Designing a minibinder for very short patch repair endonuclease

The starting design is a 63-residue, three-helix minibinder modelled against bacterial very short patch repair endonuclease. All structures and outcomes here come from computation, not from experiment.

Starting design: QLSLADLTEEMFMEMMRAYMKRSGNGEESAAQFMRFMLDLFGDEDEEAEENMLEMMLEFLRNQ

Target: MDRLTPEERSELMSKIRSKDTKPELIVRKHLHALGFRYRLHPKKLPGHPDICLPKYNTVVFVHGCFWHRHEGCKIATTPKSNVEFWETKFRRNVERDLRVREQLEQLGWRVLVVWECELKTRLPSLPDEIRDSS

In silico complex, binder last:
Amino acid sequence: MDRLTPEERSELMSKIRSKDTKPELIVRKHLHALGFRYRLHPKKLPGHPDICLPKYNTVVFVHGCFWHRHEGCKIATTPKSNVEFWETKFRRNVERDLRVREQLEQLGWRVLVVWECELKTRLPSLPDEIRDSS
Amino acid sequence: QLSLADLTEEMFMEMMRAYMKRSGNGEESAAQFMRFMLDLFGDEDEEAEENMLEMMLEFLRNQ
Repeated sequence: MDRLTPEERSELMSKIRSKDTKPELIVRKHLHALGFRYRLHPKKLPGHPDICLPKYNTVVFVHGCFWHRHEGCKIATTPKSNVEFWETKFRRNVERDLRVREQLEQLGWRVLVVWECELKTRLPSLPDEIRDSS
Repeated sequence: QLSLADLTEEMFMEMMRAYMKRSGNGEESAAQFMRFMLDLFGDEDEEAEENMLEMMLEFLRNQ
């Protein structure tokens, strides 16, 4: 029994899952200030979108560039060692993102992605982009 | 082929340091790192998930 107890594991997992990223909070606050109504943890949606706006049939993902491999972005670096291992895992993650988008679109959702590196430039246009879907 | 069984403690720590360099060294950054690592390996078995949690705890103890 040199591993976490069930209780310690549960408490740690709760901490890991209870914190939103800074970019997610910024997008959420921006939309809230403009009067948008959204849901944060829609049940049974593929990919668990960060923001769900049912009125506009729209979900928003707020992607960290490192993890979601934003093409052309300086933040999307790879560690200096074990490059093949990490690139394989990153590639699988990108493939999962594509599959999730397809699944959501088949369910009738429009999928918007906000990249962390483009946050400042995207926030002014995002509200109108959401509204135009309707 | 490439699974959590191939992930050494050194590889885990190198990735954590790379991530934390841009995100900060606080508890919030560590929790987000772990969330993304679990997402990268999250379809693997429970033992693999527990091993990653133990490596994160060791990292936090050395902060």

The binder's first two helices cover an aromatic patch formed by the target's Phe66, Trp67, Phe85, Trp86 and Phe90. Its second and third helices meet the target helix bearing Leu12, Met13 and Ile16. Each variant mutates the template, meaning the best binder so far.

What happens with L2P and A18L? Loop residue Leu2 touches target Phe85 and makes a backbone hydrogen bond to Lys89, while Ala18 in helix 1 has no lasting contact.

Result: The pair is predicted to be beneficial and is kept. Pro2 loses those contacts, but Leu18 reaches target Phe66, Thr78 and Pro79, plausibly filling space that alanine leaves empty.

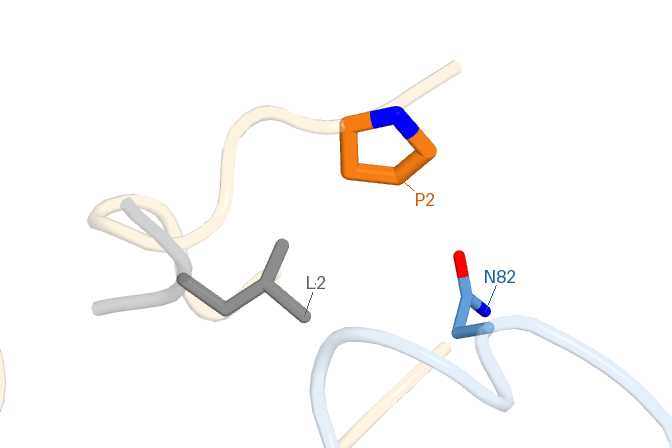
L2P near target Asn82, with the old side chain gray, the new one orange and the target blue. These views use one predicted model apiece and draw its polar contacts as dashes; the text counts only contacts that most of the models share.

How do M11D and E44D fare? Met11 in helix 1 rests on target Asn82 and Phe85, and loop residue Glu44 forms a salt bridge with target Arg92.

Result: The variant is predicted to bind more weakly and cannot be placed reliably. A charge against the target's Phe85 ring may be costly.

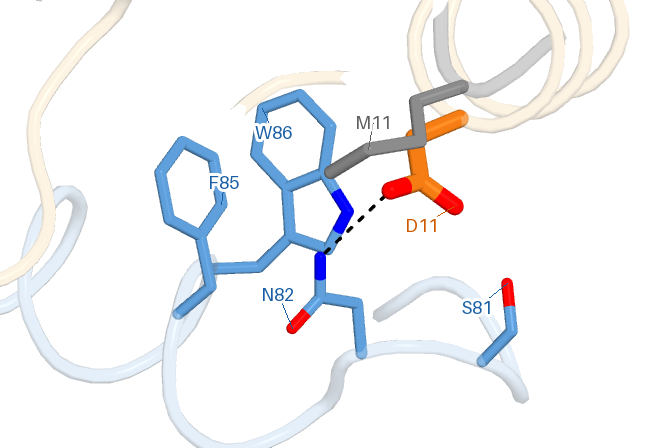
M11D beside target Asn82, Phe85 and Trp86.

What about E27D and F36L in helix 2? Glu27 has no regular partner, whereas Phe36 lies against target Trp67.

Result: Together they are predicted to be deleterious, leaving the binding mode uncertain. The contacts do not reveal which mutation matters.

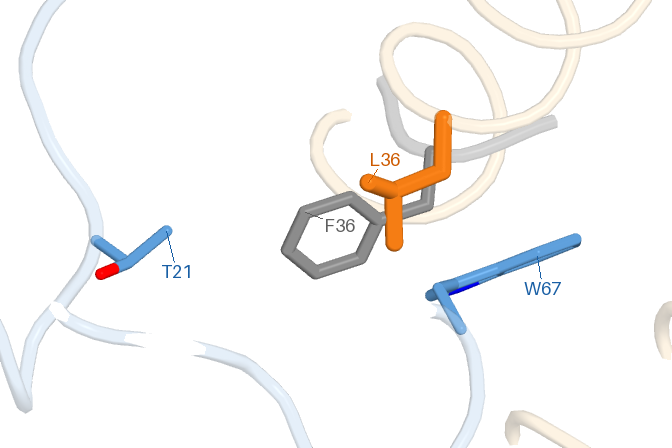
F36L with target Thr21 and Trp67.

What follows from M11N and L40E? Met11 touches target Asn82 and Phe85, and Leu40 in helix 2 sits among target Trp67, Lys89, Phe90 and Asn93.

Result: Far weaker binding is predicted, with no dependable structure. Burying polar groups against aromatic rings probably strips them of water with little in return.

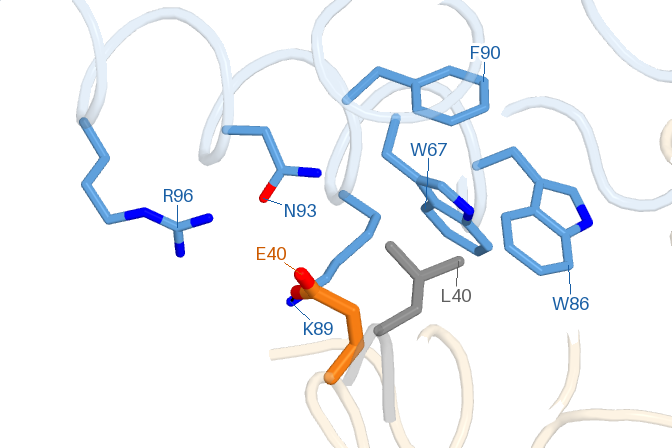
L40E among target Trp67, Trp86, Lys89 and Phe90.

What do E14D and M56F do? Glu14 in helix 1 hydrogen-bonds to target Ser81, and Met56 in helix 3 touches target Leu12.

Result: The change is predicted to be neutral, so the template stands. Asp14 only grazes target Ser81, while Phe56 spans target Leu12 and Ile16. A loss and a gain may cancel.

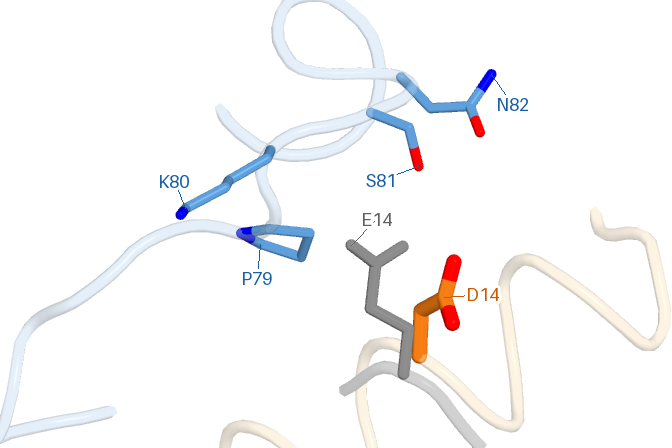
E14D beside target Lys80 and Ser81.

How does the binder respond to M37R and E50V? Met37 in helix 2 contacts target Trp67 and Trp86, while Glu50 in helix 3 brushes target Asp2.

Result: The pair is predicted to be strongly deleterious, and no clear placement emerges. Putting arginine's charge into a hydrophobic site is the likelier cause.

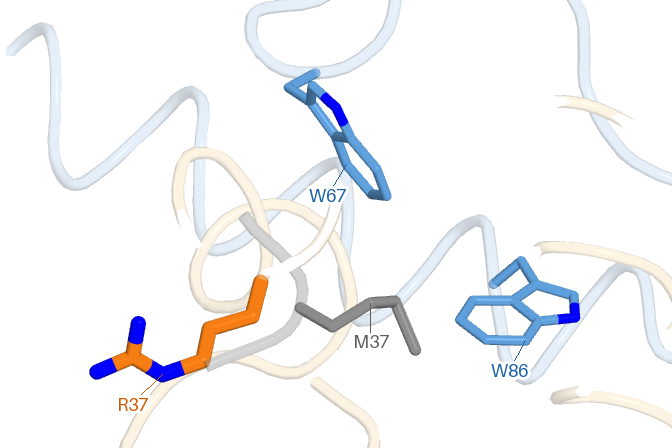
M37R with target Trp67 and Trp86.

Do D45Q and E49L matter? Neither Asp45, in a loop, nor Glu49, in helix 3, holds a steady target contact in the template.

Result: This variant is predicted to bind far more weakly, with its position unresolved. The template's contacts do not explain why, although Glu49 pairs with target Arg9 in the starting design.

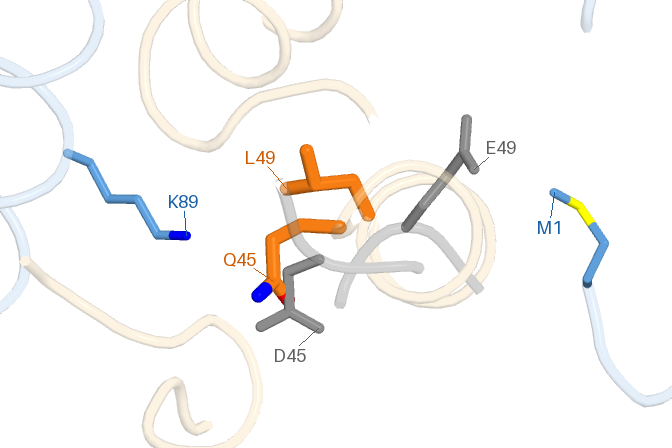
E49L and D45Q with target Met1 and Lys89.

What comes of R22F and F33R? Arg22 in helix 1 skims target Lys74 and Thr77, and Phe33 in helix 2 leans on target Trp67.

Result: Predicted binding is much weaker, and the complex is uncertain. Losing nonpolar cover over target Trp67 may be responsible, though the mutations are not tested separately.

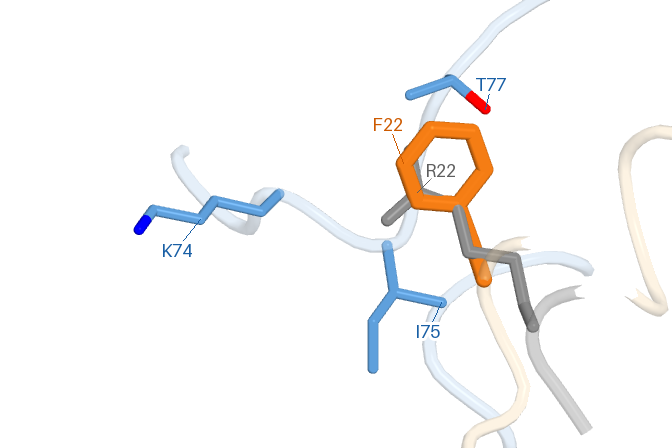
R22F near target Lys74, Ile75 and Thr77.

What does E54N do alone? Glu54 in helix 3 lightly touches target Met1 and Arg3.

Result: It is predicted to be neutral and is not kept. Asn54 just reaches target Arg3, suggesting that this peripheral charge contributes little.

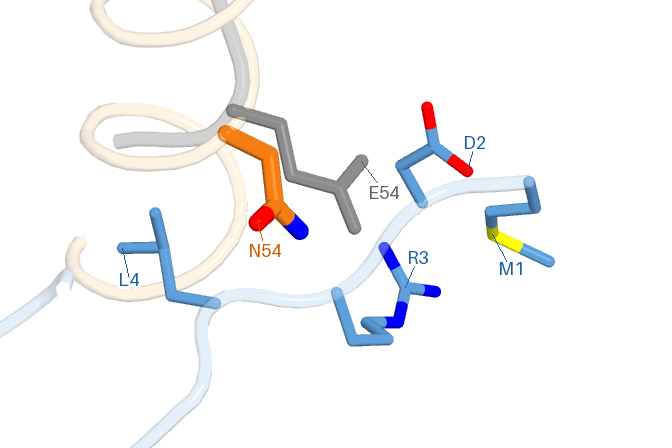
E54N near target Met1 and Arg3.

What about the loop mutations L7V and E44D? Leu7 contacts target Phe85 and Trp86, and Glu44 pairs with target Arg92.

Result: The variant is predicted to bind more tightly and becomes the template. Val7 retains only target Phe85, and Asp44 loses the salt bridge. However, binder Gln1, Pro2 and Met11 gain contacts with target Arg92, Lys89 and Trp86, respectively, so the binder's N-terminal stretch may settle closer.

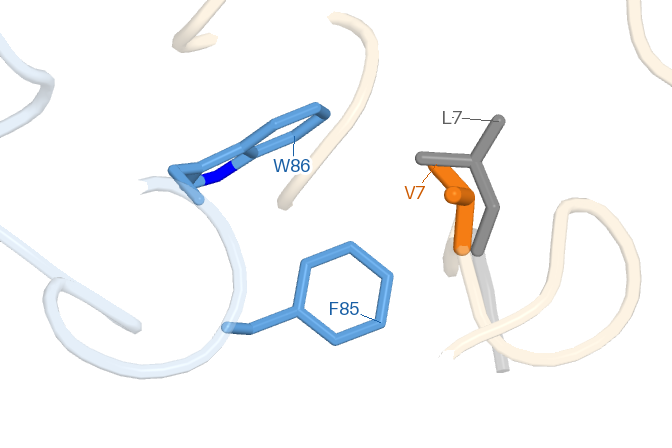
L7V beside target Phe85 and Trp86.

How do R35M and L40H fare in helix 2? Arg35 lies along target Ile16 and Arg17, while Leu40 contacts target Trp67, Lys89, Phe90 and Asn93.

Result: A strongly deleterious effect is predicted, without a trustworthy structure. Histidine, like glutamate, may be too polar for position 40, though losing Arg35 could contribute.

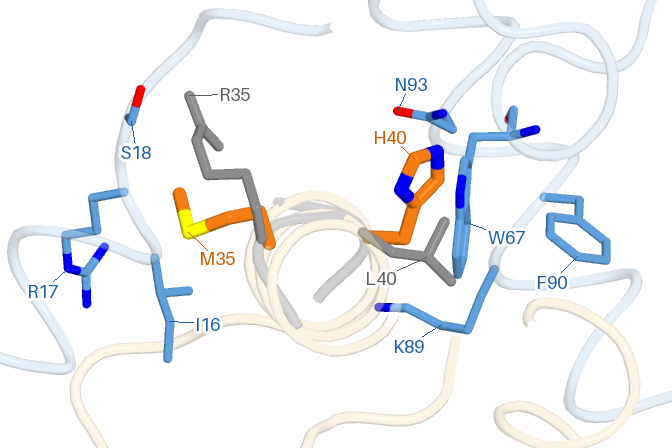
L40H and R35M with target Ile16, Arg17, Trp67 and Phe90.

What happens with M11E and Q32S? Met11 now touches target Asn82, Phe85 and Trp86. Gln32 in helix 2 meets target Thr21 and hydrogen-bonds to the target backbone at Asp20.

Result: The binder is predicted to bind much more weakly and finds no convincing position. Every polar replacement of Met11 accompanies a setback, suggesting a need for hydrophobicity, although none is tested alone.

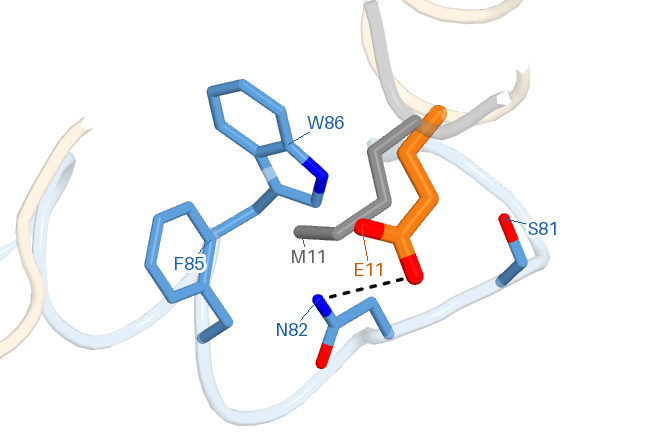
M11E beside target Asn82, Phe85 and Trp86.

What if F36L and L40F exchange side chains within helix 2? Phe36 touches target Thr21 and Trp67, and Leu40 meets target Trp67, Lys89, Phe90 and Asn93.

Result: The exchange is predicted to be beneficial and is carried forward. Leu36 still touches target Trp67. Phe40 keeps leucine's partners, adds target Trp86 and makes backbone hydrogen bonds to target Lys89 and Asn93, probably filling the site more completely. F36L, earlier part of a setback, appears tolerable in this setting.

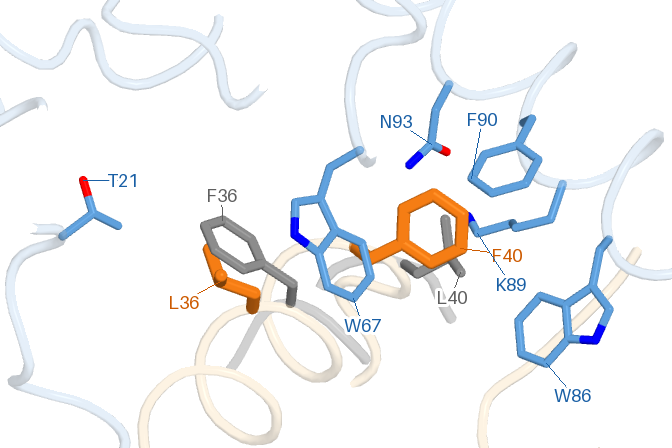
L40F and F36L with target Trp67, Trp86 and Phe90.

What do L18H and R35H bring? Leu18 rests on target Phe66 and Pro79. Arg35 contacts target Ile16, Arg17 and Lys19 and forms a salt bridge with target Glu24.

Result: The predicted effect is neutral, and the template is unchanged. His18 keeps target Phe66 and hydrogen-bonds to Thr77, while His35 bonds to the target backbone at Ile16, Arg17 and Lys19. These bonds may offset the lost salt bridge.

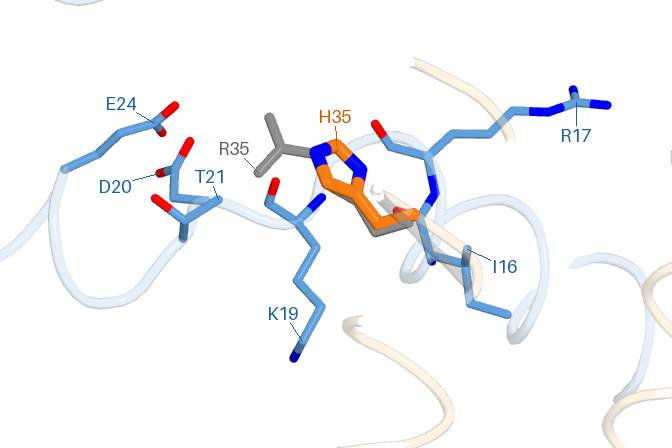
R35H near target Ile16, Arg17, Lys19 and Glu24.

What does M34L do alone? Met34 in helix 2 lies against target Met13 and Ile16.

Result: Tighter binding is predicted, and the mutation joins the template. Leu34 retains only target Ile16, but binder Met37 gains target Trp86 and binder Leu38 gains target Met13. The less flexible leucine may help seat the whole helix.

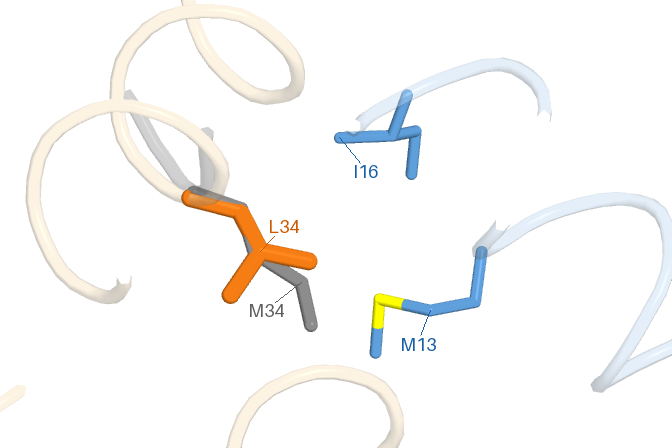
M34L beside target Met13 and Ile16.

How do F40V and F41L fare? Both helix 2 rings touch target Trp86 and Lys89. Phe40 also meets target Trp67, Phe90 and Asn93, and Phe41 meets target Phe85.

Result: The pair is predicted to be strongly deleterious, with no reliable binding mode. The smaller side chains probably leave the aromatic patch underfilled.

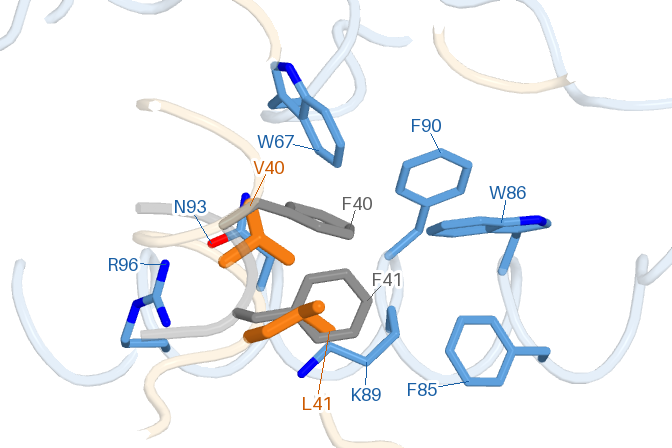
F40V and F41L with target Trp67, Phe85, Trp86 and Phe90.

The best design carries L2P, L7V, A18L, M34L, F36L, L40F and E44D. It is predicted to bind far more tightly than the starting design, and its interface is modelled with confidence.

Final design: QPSLADVTEEMFMEMMRLYMKRSGNGEESAAQFLRLMLDFFGDDDEEAEENMLEMMLEFLRNQ

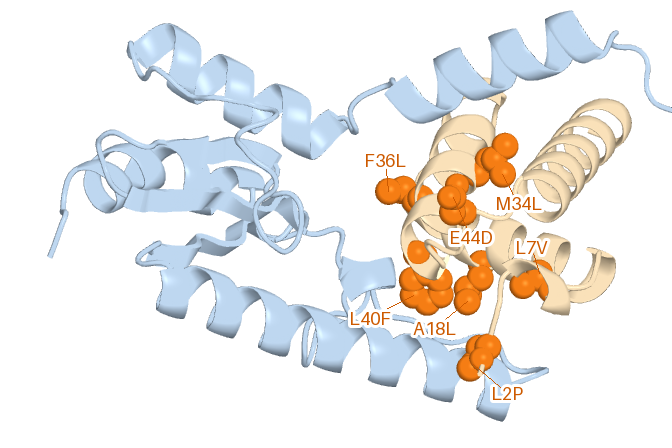
The final complex, with the target pale blue, the binder pale orange and mutated side chains as orange spheres.

What, then, does this target want? The predictions favor broad nonpolar cover of its aromatic patch, supplied by binder Met11, Met15, Leu18 and Tyr19 in helix 1 and Phe33, Leu36, Met37, Phe40 and Phe41 in helix 2. Position 40 does best with a large hydrophobic ring. Binder Leu34, Leu38, Leu53 and Met56 provide aliphatic cover for target Leu12, Met13 and Ile16. Polar groups suit places where they find hydrogen bonds, as at binder positions 14 and 35.

The predictions disfavor polar or charged residues at binder positions 11, 33, 37 and 40, shrinking positions 40 and 41 together, and removing both acids at 45 and 49. These lessons rest on paired mutations, and among the predicted gains only that of Leu34 is isolated.